# Mutations in a minibinder against a haloacid dehalogenase-like hydrolase

Target, a haloacid dehalogenase-like hydrolase from Peronosporaceae: MTSRRTWRYVTLDATGTLLRPTEAPGVTYLRFWESASGQTLSSSRRAAASDALSRHFPLEFARQSRRNPNFGANDSDATAFAWWRELLLNVMKRADVADCLAHHQEQGERFTRQVYAHFARPEAWTVFADARPTLERLHALDVPMGVISNFDERLEPLLEDLELRAFFDVVTTSFAEPQMKPHASIFLSTFRQLQREDADVDVSRFLHVGDHPVKDYRAAKTLGAQAKLLWRSKKKSPSDVRENDLIATLQQVVKDI

Starting binder: NELIEDVLNFTFFNYSPDDIVEFLKDEGFDADDIDLEDYGDELFNALKELFSSDKSLFKRFFEKFFDDDDFFFSFSSWFGGGYTYEEFKEFVE

In silico complex, binder last:
């Protein structure tokens, strides 16, 4: 059976597609809280606090994202630190860990600075095993590639330190755009840069690959691009995803070419 | 209350306004004039009030967007797997 690709360009999500945090956020946050506060929890209390922090993090992330979208992106701030400081302190407070940080402003500043710096470093992240082989295959086929990620200013240097940056002609973050997925403009901006400056974007030549059913898959399909949903979970996949668009590994992107 | 806000914040973060409008239409509400652009605050606050006064509707909303059979949201981008329905339900209960 001959299945010829119709796309010429690939864009990929970063977090959840190429890389993930090496450890649950509660593990990381608690370690830096103990360092900043000078307090050490018992083993059982540490496990409970770590679990609570990891469960509260996504709720506080969603709450803060609604109140202050896109990591607080604006014309004057070069970093998302202020946005993350507020989030981090709120997560610690909601998980009932942070009362000492509220009483000791220096400890709170040290905690938030250390966590923010940690996630700028490659040690905080794990590259999925299927990422590099897939990028190498696409590179060998002369497929121009870009990243489209709802992420702050730390992503591009991080990709460089992880030795992934060189695969991509374009790395687009929502913070720098500024605009988040699923808005069409962040996709179109990236597609224009990949295709070339002096031609109208032919969205049908682009394949977008990401792990989010709405922000990646549906957004790209609605725009008229091709899309693959990377569904790494054993849970039932979303029912509105075409069977041929559902992949379990990144290597399935290159299996049809 | 706090539970309703958590559920709404999570849903608005992970789903499109179209998904929420579809739910409202399926429940019999006239949602034709809901602007999908930046009416988010108005829709959010209206849903908060509605769910505060109609607990059974809130439960059906929660089950629609967090039901184990159709649950596709996760923070998988952060942990490679995301949260199960039971894990998330525990956060909001």
């Amino acid at each position: 059976m001959t299945s010829r690709r119709t796309w010429r360009y690939v864009t990929l999500d970063a977090t959840g597609t190429l890389l993930r945090p090496t450890e649950a956020p509660g593990v990381t946050y608690l370690r830096f809280w103990e360092s900043a506060s000078g307090q050490t929890l018992s083993s059982s209390r540490r496990a409970a606090a770590s679990d609570a922090l990891s469960r509260h993090f996504p709720l506080e992330f969603a709450r803060q994202s609604r109140r202050n979208p896109n990591f607080g992106a604006n014309d004057s701030d070069a970093t998302a630190f202020a946005w993350w400081r507020e989030l981090l302190l709120n997560v610690m407070k909601r998980a009932d860990v942070a009362d000492c940080l509220a009483h000791h402003q220096e400890q709170g500043e040290r905690f938030t600075r250390q966590v923010y710096a940690h996630f700028a470093r490659p040690e905080a992240w794990t590259v999925f095993a299927d990422a590099r082989p897939t990028l190498e295959r696409l590179h060998a086929l002369d497929v121009p590639m870009g990243v489209i990620s709802n992420f702050d200013e730390r992503l591009e240097p991080l990709l460089e330190d992880l030795e992934l940056r060189a695969f991509f002609d374009v790395v687009t973050t929502s913070f720098a755009e500024p605009q988040m997925k699923p808005h069409a403009s962040i996709f179109l901006s990236t597609f224009r840069q990949l295709q070339r400056e002096d031609a109208d974007v032919d969205v049908s030549r682009f394949l977008h690959v990401g792990d989010h059913p709405v922000k990646d898959y549906r957004a790209a399909k609605t725009l008229g691009a091709q899309a693959k949903l990377l569904w790494r979970s054993k849970k039932k996949s979303p029912s509105d995803v075409r069977e041929n668009d559902l992949i379990a590994t990144l290597q399935q992107v290159v299996k049809d070419i | 209350n706090e539970l309703i806000e958590d559920v709404l914040n999570f849903t608005f973060f992970n789903y499109s306004p179209d998904d929420i409008v579809e739910f409202l239409k399926d429940e019999g509400f006239d949602a034709d004039d809901i602007d999908l652009e930046d009416y988010g605050d108005e829709l959010f606050n209206a849903l908060k009030e509605l769910f505060s006064s109609d607990k059974s509707l809130f439960k059906r909303f929660f089950e629609k967007f967090f039901d184990d059979d159709d649950f596709f949201f996760s923070f998988s981008s952060w942990f490679g797997g995301g949260y199960t329905y039971e894990e998330f339900k525990e956060f909001v209960e």

All structures and binding effects described here were predicted by computation, not measured.

(1) Predicted binding by the N9D variant trailed that of the starting design. N9, in the binder's first helix, had lain against target A62 and R63. With aspartate there, no reliable bound structure emerged, so the cause could not be traced to a contact.

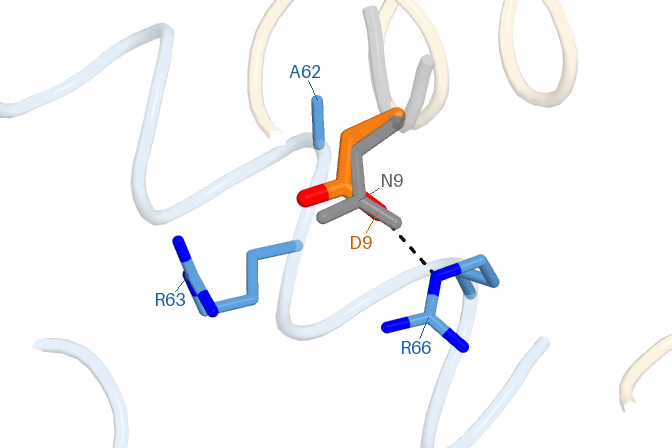
N9D beside target A62, R63 and R66, with the old side chain gray, the new one orange and target residues blue. In every panel, a dashed line is a polar contact in that particular model; the description keeps to bonds found in a majority of the models.

(2) F79I was judged far worse for predicted binding. In the binder's fifth helix, F79 had rested on target A24 and P25, and the variant could not be placed with confidence. Isoleucine is also hydrophobic, but probably could not replace a flat ring against proline.

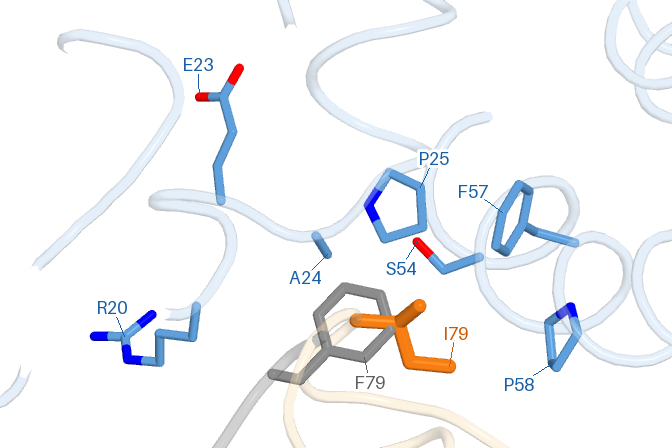
F79I among target residues including A24, P25, F57 and P58.

(3) The computed affinity of the D68K variant came out ahead, and the mutation was kept. Binder loop residue D68 had only grazed target K235, and the lysine made no lasting contact. The binder shifted, bringing its F75 against target P21 and F57. Any benefit from the charge reversal was therefore probably indirect.

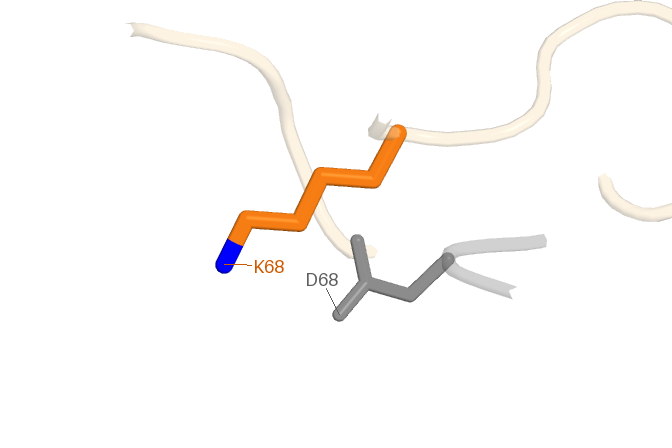
D68K, with the old binder superimposed on the new position and no target residue near enough to show.

(4) For F10N/F73N, the predicted binding outlook was negative relative to the best design so far. Binder F73 had covered target H212 and P213, whereas N73 made no steady contact. Position 10 went from brushing target A62 to brushing both L59 and A62. The binder moved, and its F75 left target P21 and F57. Lost nonpolar surface was a plausible cause, but the mutations were not tested separately.

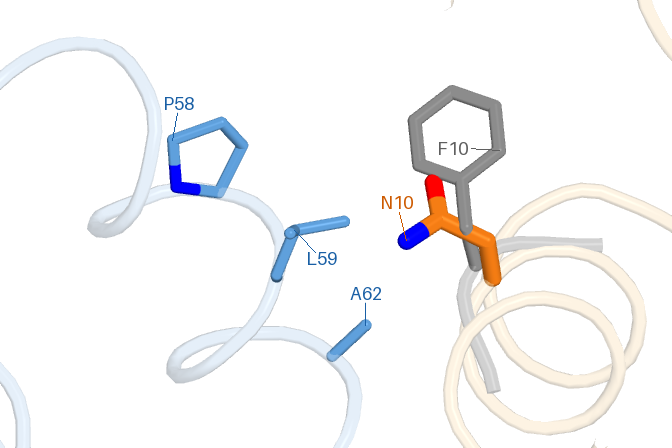
F10N near target P58, L59 and A62.

(5) Modelling indicated that N14G greatly weakened the interface. N14, in the binder's first helix, had formed a hydrogen bond with target H212, and the variant gave no dependable complex. Glycine cannot make a side-chain bond and may also have loosened the helix.

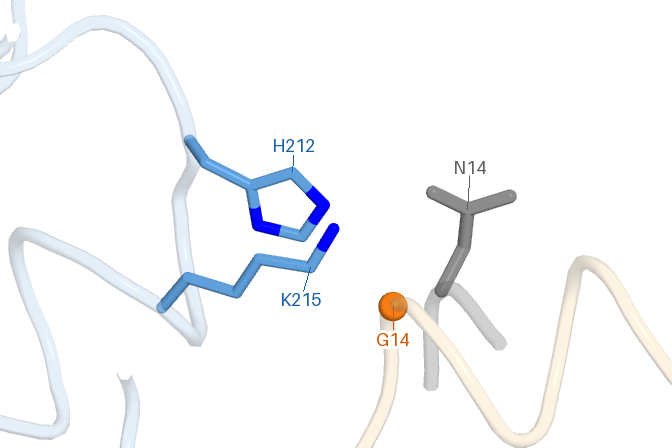
N14G near target H212 and K215.

(6) Y39N appeared to improve predicted binding and was carried forward with D68K. The tyrosine, in a binder loop, had made no stable contact, while N39 formed a backbone hydrogen bond to target R66. Binder F91 lost touch with target L59. The smaller residue may have let the loop approach the target.

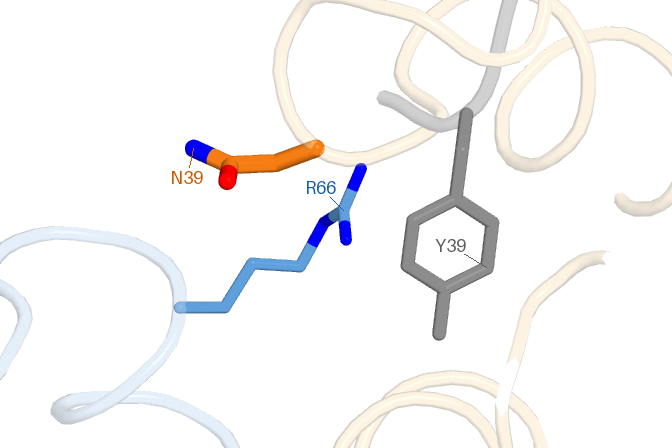
Y39N beside target R66, with the old binder superimposed on the new position.

(7) Predicted binding by the F13K/D19F variant fell far behind that of the best design so far. Binder F13 had nestled against target F61, A62 and S65, with a backbone hydrogen bond to K215. In the binder's second helix, D19 had formed a salt bridge with target R218. The variant had no credible binding arrangement. Either a positive charge on a largely nonpolar patch or the loss of the ion pair could have been responsible.

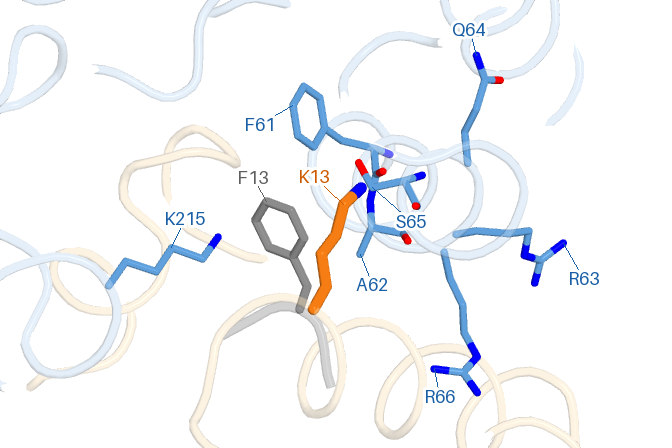
F13K near target F61, A62, S65 and K215, with the variant superimposed on the earlier design's position.

(8) N9D, now added to D68K/Y39N, was rated far worse for predicted binding. D9 kept the asparagine's contacts with target A62 and R63 and gained salt bridges to R63 and R66. However, the binder shifted, losing the bond from its N39 to target R66 and the contacts of its F88 and F91 with target L59 and H56, respectively. These losses may have outweighed the new ion pairs.

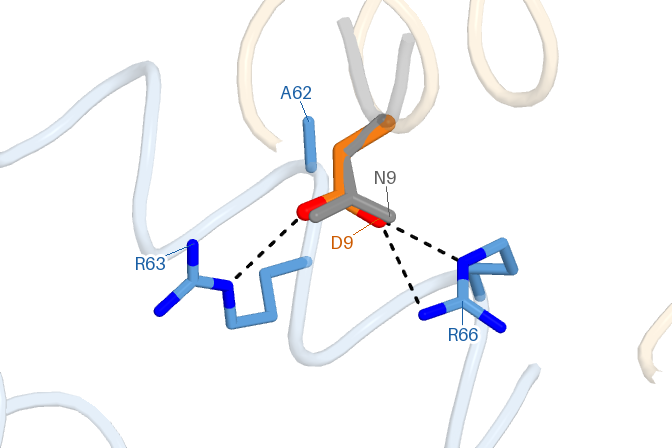
N9D in the D68K/Y39N binder, near target A62, R63 and R66.

(9) The computed affinity of the D41Q variant came out behind that of the best design so far. In the binder's third helix, a salt bridge to target R66 became a hydrogen bond. The binder also moved, with its Y83 replacing F88 against target L59. A neutral amide was probably a poorer partner for the arginine than a carboxylate.

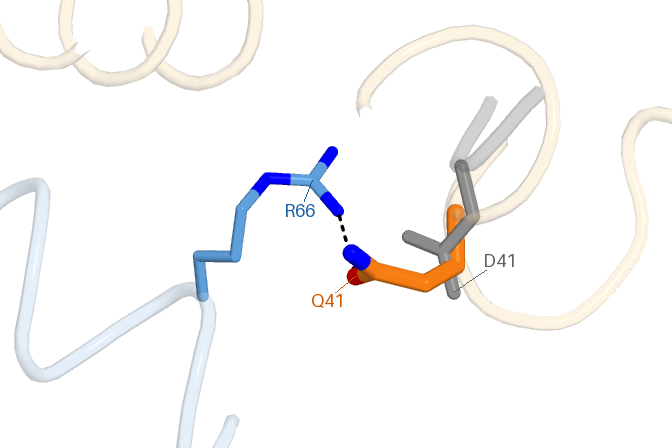
D41Q beside target R66.

(10) The predicted binding outlook for S74I was roughly neutral, and the mutation was not kept. Neither side chain at this position in the binder's fifth helix engaged the target steadily. The binder resettled, with its F10 gaining target P58 and L59 while its F13 lost A62 and its F88 lost L59. Such exchanges may have cancelled out.

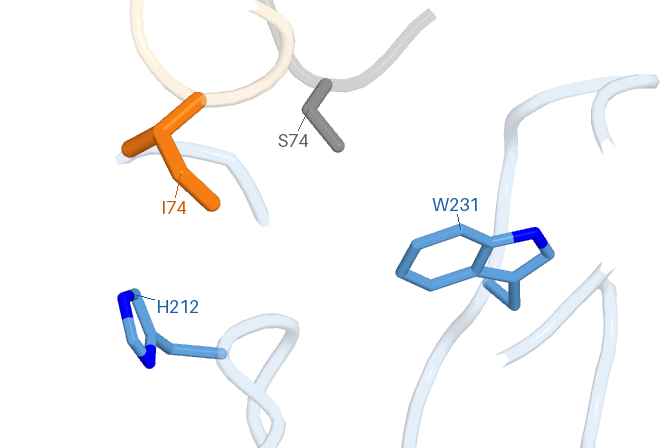
S74I near target H212 and W231.

(11) According to the model, N9G severely weakened the interface. Glycine removed the side chain that had lain on target A62 and R63, and no trustworthy complex was obtained. As at binder position 14, both lost contact and a more flexible helix could have contributed.

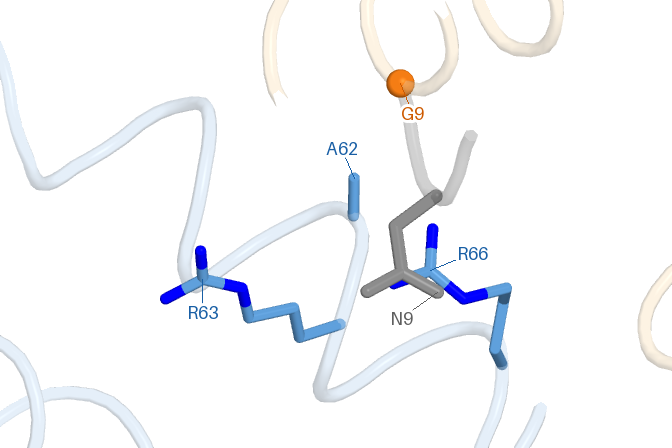
N9G near target A62, R63 and R66.

(12) E2I appeared to raise the predicted affinity and was retained. Near the binder's N-terminus, a salt bridge to target R94 gave way to a glancing contact. The binder shifted, so that its N1 backbone hydrogen-bonded to target R94, its N9 bonded to R66 and its F10 met P58. Other contacts went, including the backbone bond from binder N39 to target R66. The gain seemed to come from this repositioning, since the isoleucine itself did little at the interface.

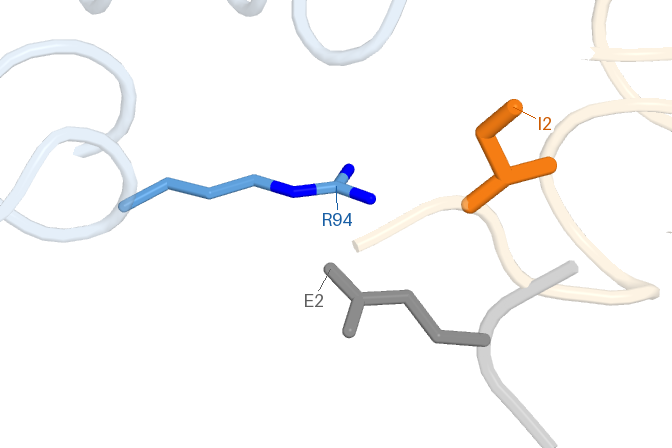
E2I beside target R94, with the old binder superimposed on the new position.

(13) Predicted binding by the L8V/S16T variant surpassed that of the best design so far, and both mutations were kept. Binder position 8 had no steady target contact before or after. In the loop following the first helix, S16 had skimmed target R218, and T16 skimmed P182 as well. Farther away, binder W78 gained contacts with target F128 and R232. This may have helped, but could not be assigned to either mutation.

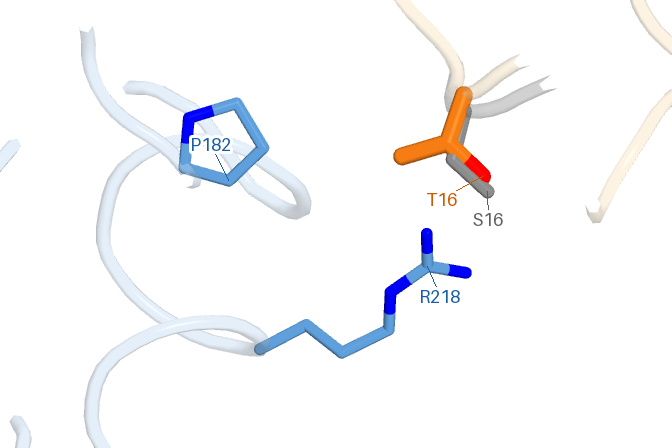
S16T near target P182 and R218.

(14) F10L/T84I was judged worse for predicted binding. Binder F10 had spanned target P58, L59 and A62, and leucine reached only L59 and A62. Binder loop position 84, previously without a steady contact, now met target P58. Meanwhile, binder W78 lost its hydrogen bond to target D211 and its contact with R232. The individual effects of the mutations remained unresolved.

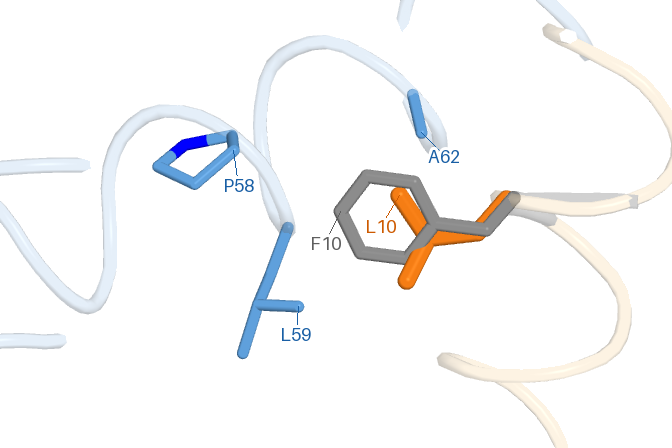
F10L near target P58, L59 and A62.

(15) The computed affinity of the F44T variant came out behind. F44, in the binder's third helix, had lain against target R66, which threonine scarcely reached. Binder N9 lost its hydrogen bond to target R66, and binder F13 lost S65 and its backbone bond to K215, although binder N39 regained its bond to R66. Aromatic rings pack well against arginine, and this one may have steadied the surrounding contacts.

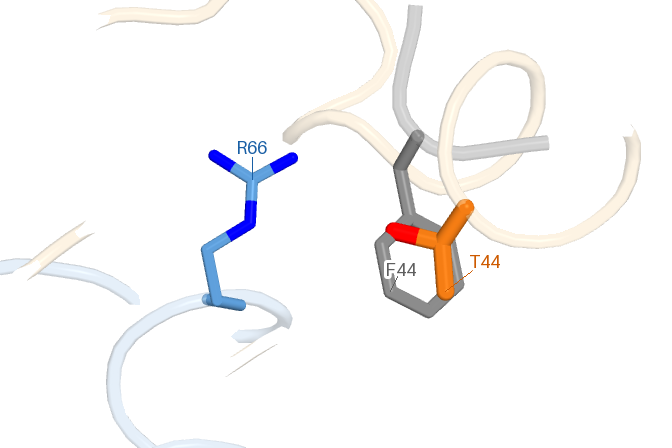
F44T beside target R66.

(16) For N9D on the best design so far, the predicted binding outlook was about neutral, and the mutation was not adopted. Contacts with target A62 and R63 persisted, and the hydrogen bond to R66 became a salt bridge. Binder F72 and F73 gained contacts, while binder W78 lost target D211 and R232. The effect of aspartate thus seemed to depend on the rest of the binder, but it was never a predicted improvement.

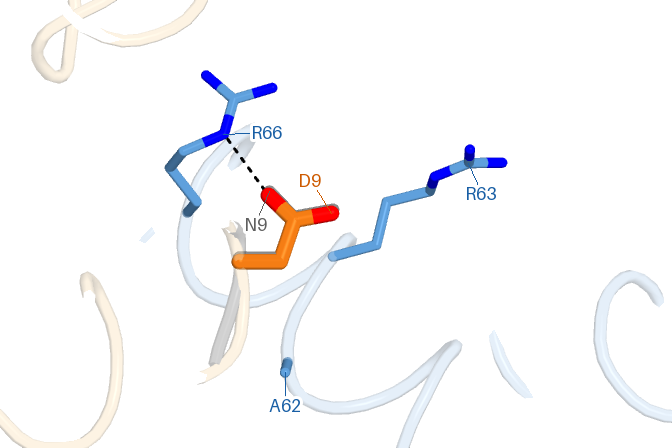
N9D in the binder carrying L8V/S16T, near target A62, R63 and R66.

(17) In the model, T16Y left the interface about as strong as before, and it was not kept. Threonine had only brushed target P182 and R218, whereas tyrosine lay against both and against V214. Binder W78 also reached target T15. The contacts did not explain why this added surface brought no gain.

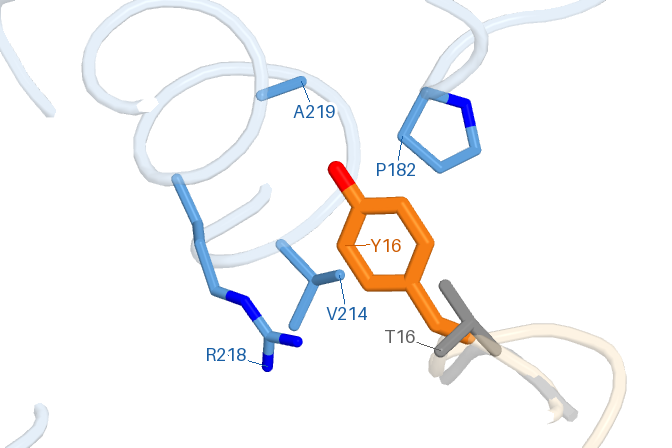
T16Y near target P182, V214, R218 and A219.

The best design overall was that of variant 13, which carried E2I/L8V/S16T/Y39N/D68K and was predicted to bind far better than the starting design.

Final binder: NILIEDVVNFTFFNYTPDDIVEFLKDEGFDADDIDLEDNGDELFNALKELFSSDKSLFKRFFEKFFDKDDFFFSFSSWFGGGYTYEEFKEFVE

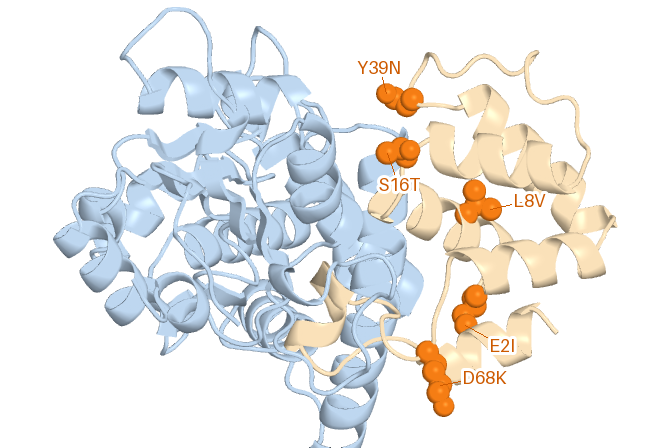
The final complex, with the target pale blue, the binder pale orange and side chains that differ from the start as orange spheres.

The predictions favored aromatic side chains over the target's largely nonpolar patches. In the final design, binder F10 and F13 covered the target helix from P58 to S65, F75 met F57 and F61, F73 met P213 and W231, W78 met F128 and R232, and F79 met P21 and P25. They also favored a carboxylate at binder position 41 and a ring at 44 for target R66, and asparagines at binder positions 9 and 14 for target R66 and H212. Binder D19 paired with target R218. Support was clearest for N9, N14, D41, F44 and F79, each of which was mutated alone.

The predictions disfavored glycine at binder positions 9 and 14 and smaller replacements for the interface phenylalanines. An added salt bridge or a larger contact did not in itself raise predicted affinity. The gains came from positions at or beyond the edge of the interface, while the main aromatic and polar side chains stayed unchanged.